# Fitting a minibinder to a carboxyltransferase domain-containing protein

A surface that mixes charged and greasy side chains poses an awkward chemical problem. A binder has to cover the nonpolar patches while compensating any polar groups it takes out of water. Our target, a carboxyltransferase domain-containing protein from Actinomycetes, spreads such a surface across a helix, strands and loops.

The target sequence, possibly one domain of the full protein: MHTTAGCLVVAVQTRAELDAALDEAVDLLQPAAITEQVGISVTRLAPGRYEARLNSKVPPGVTLERWASELR

The starting design, an 88-residue minibinder: SPEEEERRRLRELLIEGAKDPSLREAVLIFAKAAEKSGSPKELEKKIGFRAHEIIYLHLAEEGGVSPDVSWEMLREAAIEAAEEIEAQ

Structure prediction before any mutation:
């Protein structure tokens, strides 16, 4: 897991670890999201690879999950 | 034919996995959207990635199924599996 500017990249190898891995990434970003008054987005980059990041287009207190094709 | 056997294999993996409630839900969501989609890109517009990823990870873990599996084969297998799951 690597962070840059409020961004975490998550790799998941098994179905059993999917929810926990994504929840952990979001939890790690929550303090910064609160400080910056922004939400968090989780983007599916590829099968089993995700990006959680601070996102000013997402309301504070909200986590938005989306496909990479939905980036605008 | 090898294609029919792979489709049956995918269907069986999904039916067996649907004994787990979270995978059952993912299969039903995926199949409903896939039935009305002609491409993976159309499917992405109809479902969130979570249901898709649950299916993908299950197939990779339990069946060694490649991410290169044919969309058409997976689509038909999921539709057939969902019909059988709902009939139970």
């Amino acid at each position: 897991m690597h962070t840059t500017a409020g961004c975490l990249v998550v790799a998941v190898q098994t179905r059993a670890e999917l929810d926990a891995a994504l929840d952990e990434a979001v939890d790690l970003l929550q303090p910064a999201a609160i400080t910056e008054q922004v939400g968090i987005s989780v983007t599916r980059l590829a099968p089993g690879r995700y990006e959680a990041r601070l996102n000013s287009k997402v309301p504070p207190g909200v986590t938005l999950e989306r496909w990479a094709s939905e980036l605008r | 034919s090898p294609e029919e056997e792979e489709r049956r294999r995918l269907r069986e993996l999904l039916i067996e996995g649907a004994k787990d409630p979270s995978l059952r839900e993912a299969v039903l969501i995926f199949a409903k959207a896939a039935e009305k989609s002609g491409s993976p890109k159309e499917l992405e517009k109809k479902i969130g990635f979570r249901a898709h990823e649950i299916i993908y990870l299950h197939l990779a873990e339990e069946g060694g199924v490649s991410p290169d599996v044919s969309w058409e084969m997976l689509r038909e297998a999921a539709i057939e599996a969902a019909e059988e799951i709902e009939a139970q």

All structures and binding effects described here are computed predictions, not measurements. Each round makes one or more substitutions in the parent, the best design so far, and compares the result with it.

## The face of helix 4

Computed against the parent, L23E/F49L is strongly negative for binding. In the starting binder, L23 on helix 2 rests against target R15, while F49 on helix 4 nestles among target L22, V42, R44, Y50, E65, R66 and W67. The variant has no reliable bound structure. Leucine may underfill that pocket, but its effect cannot be separated from the new charge at position 23.

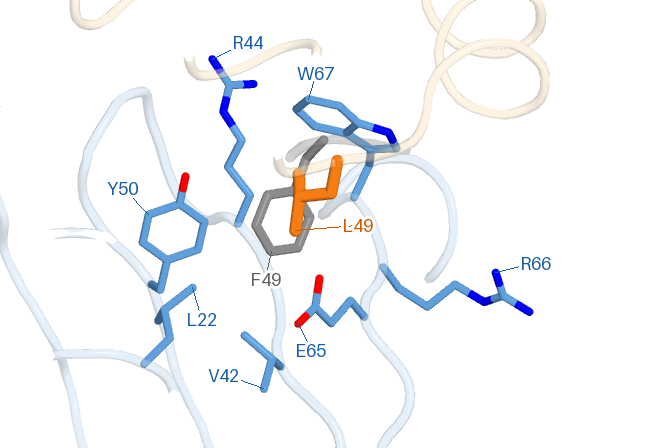
F49L among target L22, V42, R44, Y50 and W67, with the old side chain gray, the new one orange and target residues blue. Throughout, dashed lines are the polar contacts of just the one model drawn; the discussion ignores those that don't recur across predictions.

After Y56W/L57F, both on helix 4, the predicted affinity is higher. Y56 has no consistent partner, whereas W56 lies against target P47. F57 keeps the leucine's contacts with target T14, R15 and L18 and adds V12, Q13 and G48. The larger side chains plausibly cover enough surface to outweigh a lost hydrogen bond from the binder's E44 backbone to target W67. Neither can be credited alone, and both enter the parent.

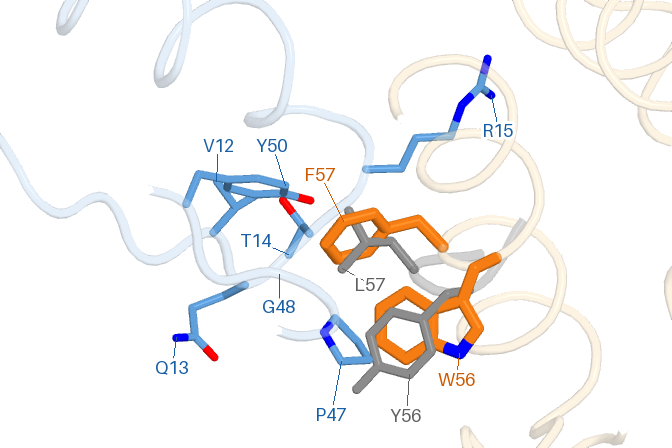
Y56W/L57F with target V12, Q13, T14, R15, P47 and G48.

Assessed with G48Y/F49Y, the binder is predicted to underperform the parent badly. Binder G48, in the loop before helix 4, only grazes target E65 and W67, while F49 occupies its pocket next door. The variant cannot be placed with confidence. Bulk in the loop or a hydroxyl in the pocket could be responsible.

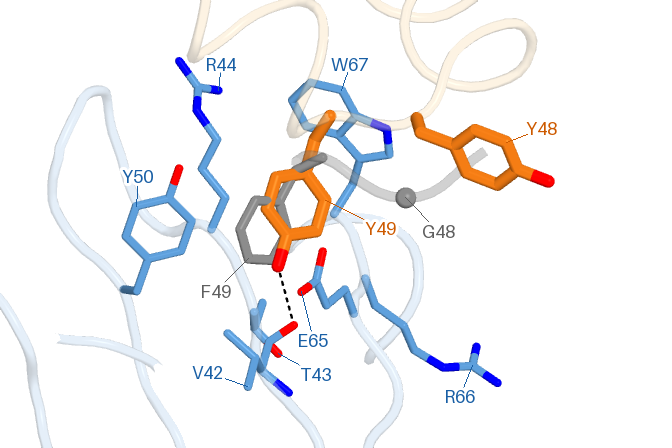
G48Y/F49Y with target V42, R44, Y50, E65 and W67.

In the E53M variant, the modelled interaction is greatly weakened. On helix 4, E53 forms a salt bridge with target R44 and hydrogen bonds with target Y50 and the target's G48 backbone. Methionine offers similar length without the carboxylate, which probably explains why no convincing complex emerges.

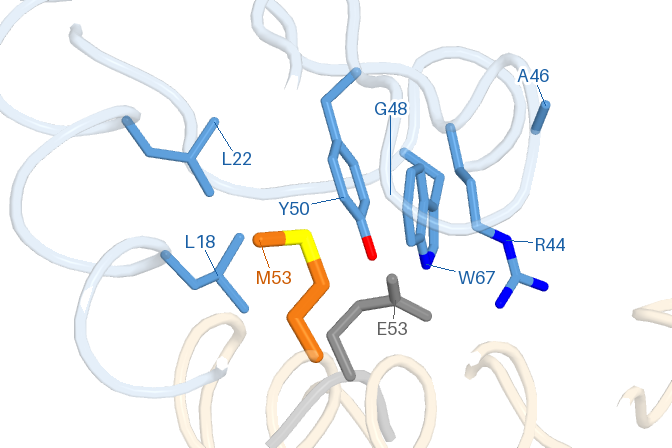
E53M with target R44, G48 and Y50.

Here F57Y is examined, and predicted binding is diminished. The tyrosine gains a hydrogen bond to the backbone of target V12 but stops packing against target Q13 and G48. Binder E53 also loses its bond to that glycine's backbone. Accommodating the hydroxyl seems to cost more than the new bond returns.

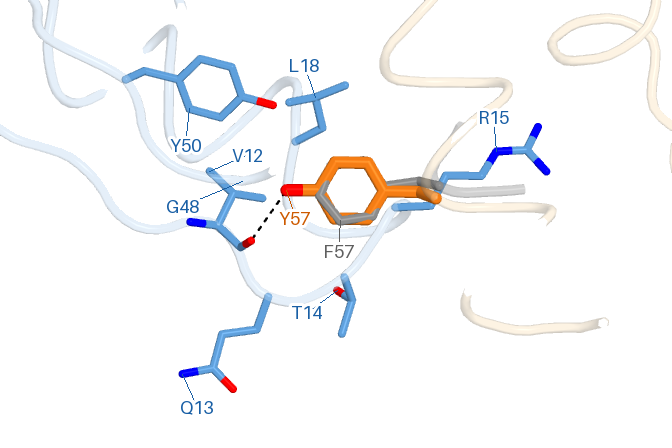
F57Y with target V12, Q13, T14, R15, L18 and G48.

## The target's flanking loops

According to the structural model, E44Q increases binding. On helix 3, E44 touches target W67 and hydrogen bonds to S69. Glutamine lies against target W67, E70 and L71 and bonds to the backbones of S69 and L71. Binder P40 and H52 also gain contacts along this tail. An amide can donate hydrogen bonds and brings no negative charge near target E70, which may explain the gain. Q44 joins the parent.

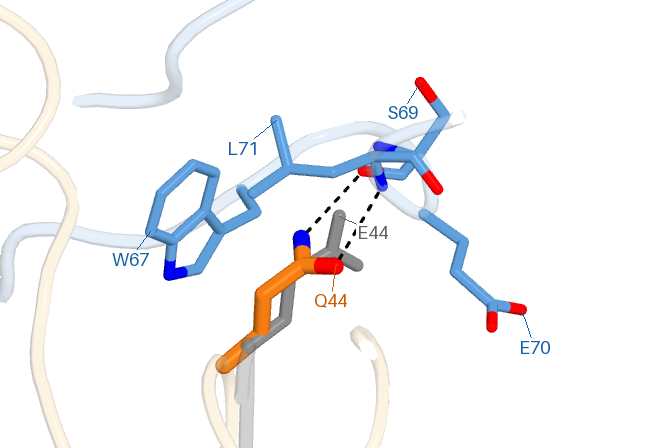
E44Q with target W67, S69, E70 and L71.

Computed against this parent, A60R is about flat for binding. The alanine, on helix 4, has no lasting target contact. Arginine reaches the backbone of target Q13, and binder F57 picks up contact with the same residue. Ordering a long, flexible side chain may cancel the benefit of its hydrogen bond, and A60 stays.

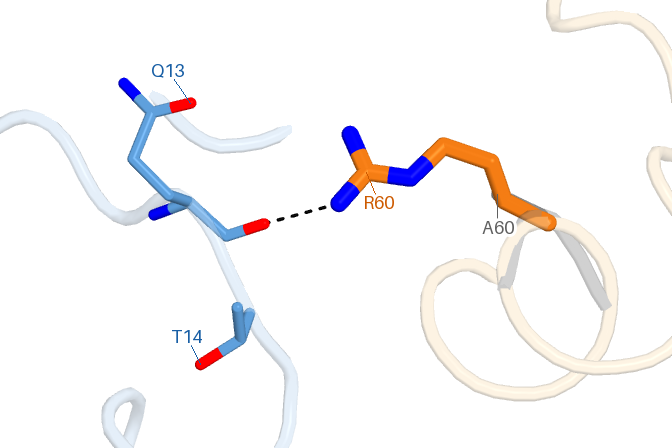
A60R with target Q13 and T14.

## Along the target's helix

After I54K, the expected affinity is higher. The isoleucine on helix 4 merely brushes target R15 and L18, whereas lysine forms a salt bridge with target D19. Nearby, binder R50 trades packing against target L18 for a salt bridge with D23, and binder L23 and F57 gain contact with target R15 and Q13, respectively. Positive charge appears to suit this acidic stretch, and K54 is carried forward.

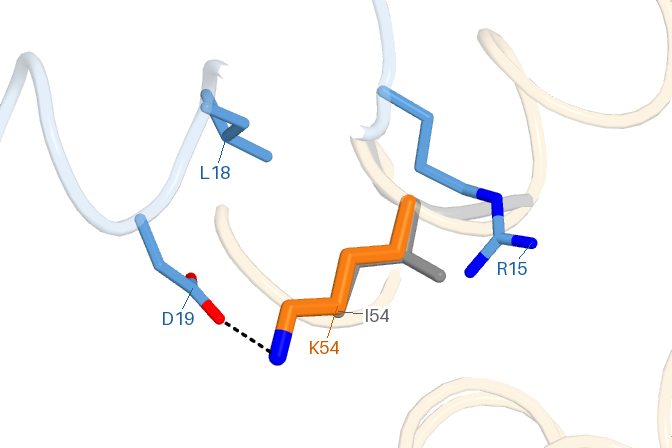
I54K with target R15, L18 and D19.

With D20I/R50L, the binder underperforms the parent in the model. Binder D20, in a loop, pairs with target R15, while R50 on helix 4 pairs with target D19, D23 and E65. All these salt bridges disappear, and the binder's hold on the target's tail loosens. L50 touches target L18 and bonds through its backbone to E65, but that is apparently poor compensation.

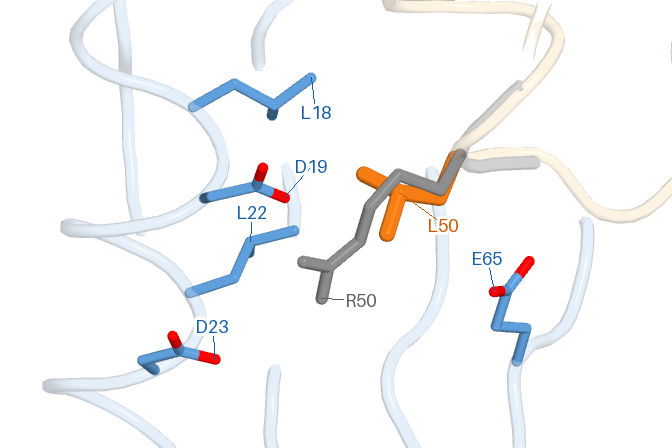
R50L with target L18, D19, L22, D23 and E65.

In the L23F variant, the predicted interaction is weakened. Either side chain rests on target R15, and binder K54 gains packing against target R15 and L18. Across the interface, however, binder P40 leaves target E70 and L71, and Q44 loses its bond to target S69. The larger ring may shift how the whole binder sits.

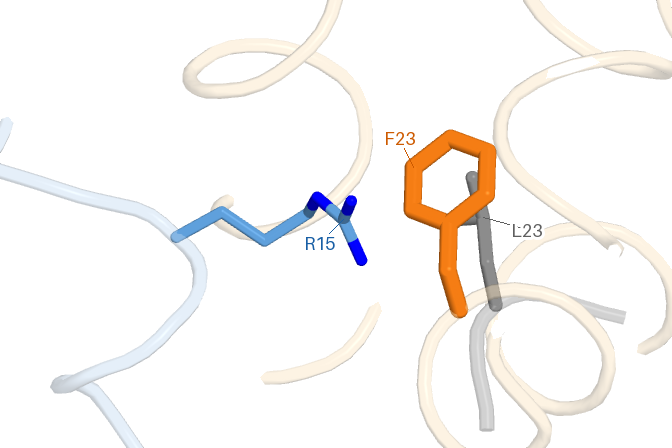
L23F with target R15.

## The loop before the helix, and the tail

Here F57S is examined, and computed binding is sharply diminished. The parent's ring spans target V12 through R15, along with L18 and G48. Serine is probably too small and polar to cover that patch, and the variant finds no dependable binding position.

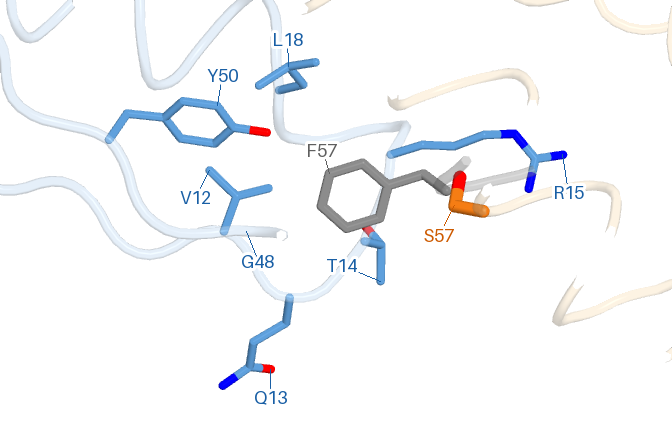
F57S with target V12, Q13, T14, R15, L18 and G48.

According to the model, Q44M decreases binding. Methionine still lies along target W67, E70 and L71 and touches S69, but the glutamine's hydrogen bonds to the target backbone are gone. Packing alone seems insufficient at this position.

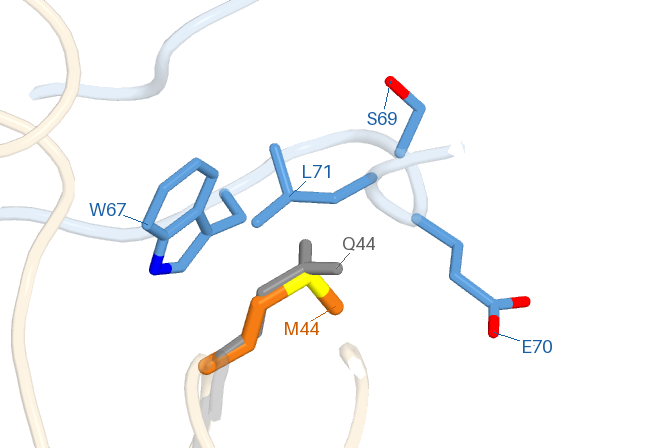
Q44M with target W67, S69, E70 and L71.

Computed against the parent, K41L/H58Y is negative for binding. On helix 3, K41 skims target E70, and leucine makes no stable contact. On helix 4, histidine and tyrosine alike hardly reach target R15. Binder P40 and Q44 lose contacts with the target's tail, though the local changes do not explain why.

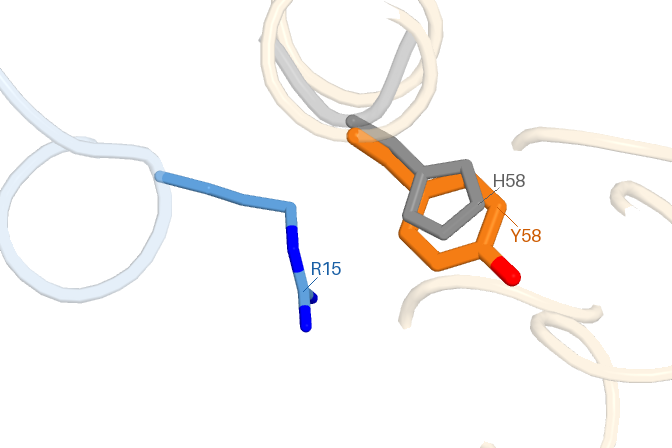
H58Y with target R15.

## Around target W67

After G48A in the binder, the predicted affinity is much lower. The glycine's faint contacts with target E65 and W67 vanish, as does the hydrogen bond from the neighboring I47 backbone to target W67. New contacts, including a salt bridge from binder K41 to target E70, do not make up the difference. The loop may need a shape that glycine adopts most easily, which would also fit G48Y/F49Y.

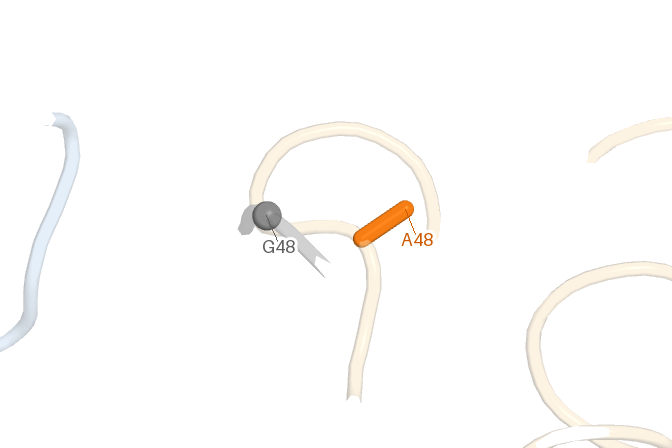
Binder G48A, with the old binder laid onto the new pose and no target residue close enough to draw.

Assessed with H52R/H58N, the binder falls far below the parent in predicted binding. H52 on helix 4 sits against target W67 and L71, while H58 is marginal to the interface. Losing the H52 ring is a plausible cause, but the substitutions come together and leave no trustworthy complex to inspect.

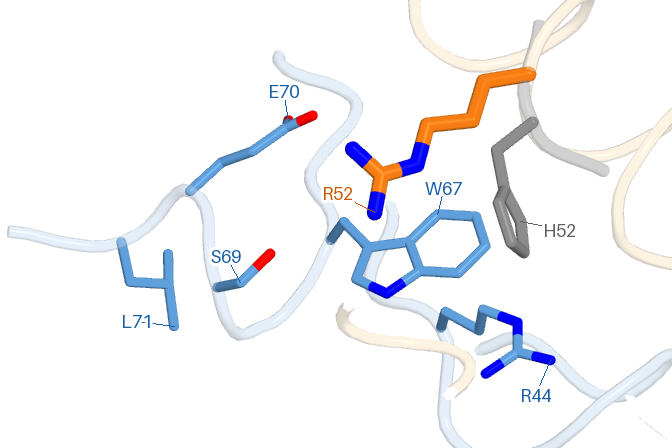
H52R with target R44, W67, S69, E70 and L71.

## Polar partners on the helix and tail

In the L23F/K54Q variant, the modelled interaction is greatly weakened. F23 still rests on target R15. Q54 hydrogen bonds to target R15 and D19 and packs against R15 and L18, but the lysine's salt bridge is gone. Since L23F alone costs less, the charge at position 54 probably matters.

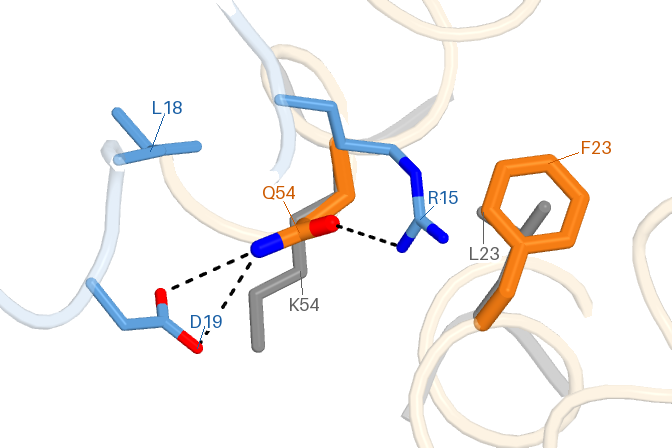
L23F/K54Q with target R15, L18 and D19.

Here R50H/F57H is examined, and expected binding is severely diminished. Histidine is shorter than arginine and mostly neutral, so it is unlikely to bridge target D19, D23 and E65. It is also more polar than the phenylalanine covering target V12 and L18. No reliable bound structure results, and either change could be responsible.

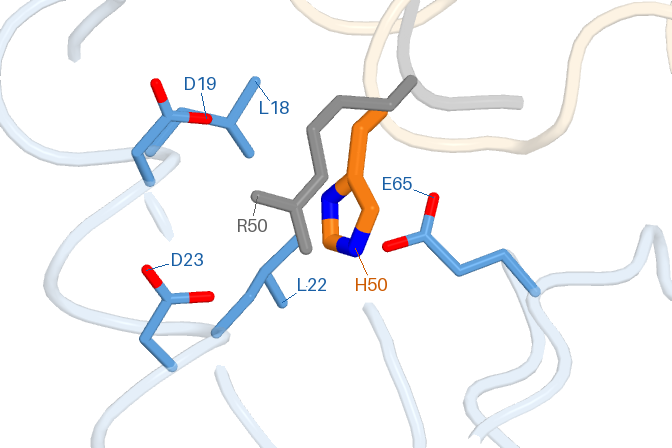
R50H with target D19, D23 and E65, the variant laid onto the earlier design's pose.

According to the structural model, Q44I decreases binding. Isoleucine settles against target R66 and W67, giving up the glutamine's bonds to the S69 and L71 backbones. Binder I47 loses its bond to target W67, and H52 leaves target L71. As with methionine, a nonpolar side chain seems a poor replacement for the amide.

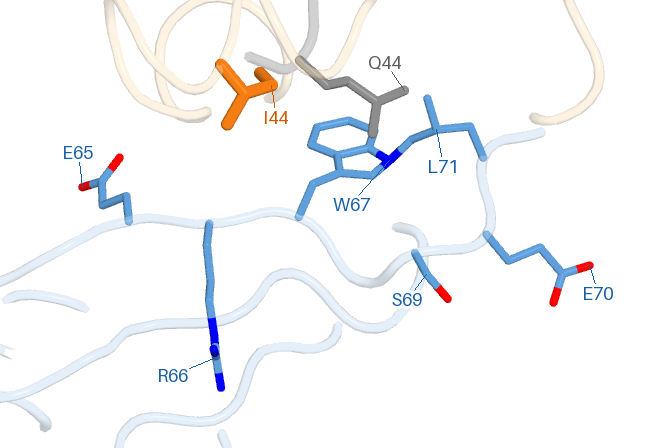
Q44I with target R66, W67, S69, E70 and L71.

## The whole interface

The best design carries E44Q/I54K/Y56W/L57F and is predicted to bind far better than the start, with a confidently modelled interface.

Its sequence: SPEEEERRRLRELLIEGAKDPSLREAVLIFAKAAEKSGSPKELQKKIGFRAHEKIWFHLAEEGGVSPDVSWEMLREAAIEAAEEIEAQ

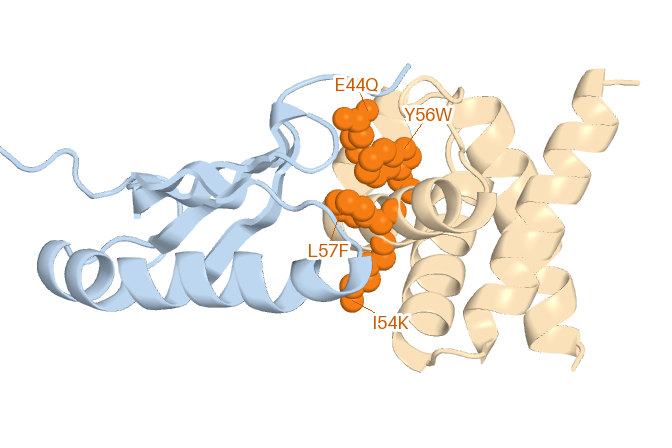
The final complex, with the target pale blue, the binder pale orange and side chains that differ from the start as orange spheres.

The predictions favor a binder whose helix 4 combines aromatic packing with matched charges. F49 fills the pocket between the target's helix and strands, and F57 covers the patch around target V12 and L18. H52 and W56 meet target W67 and P47, respectively. Of these rings, only F57 is tested alone. Among the charges, the models favor acidic E53 facing target R44 and basic K54 facing target D19. Less directly, they support R50 beside the target's acidic cluster and D20 beside target R15.

At the target's tail, the predictions prefer a neutral amide at binder position 44 to bond with the backbone, and glycine at 48 in the adjoining loop. They disfavor nonpolar replacements for Q44 or E53, serine or tyrosine at 57, and phenylalanine at 23. An added contact is worth little in these models if it disturbs the ones already holding the binder in place.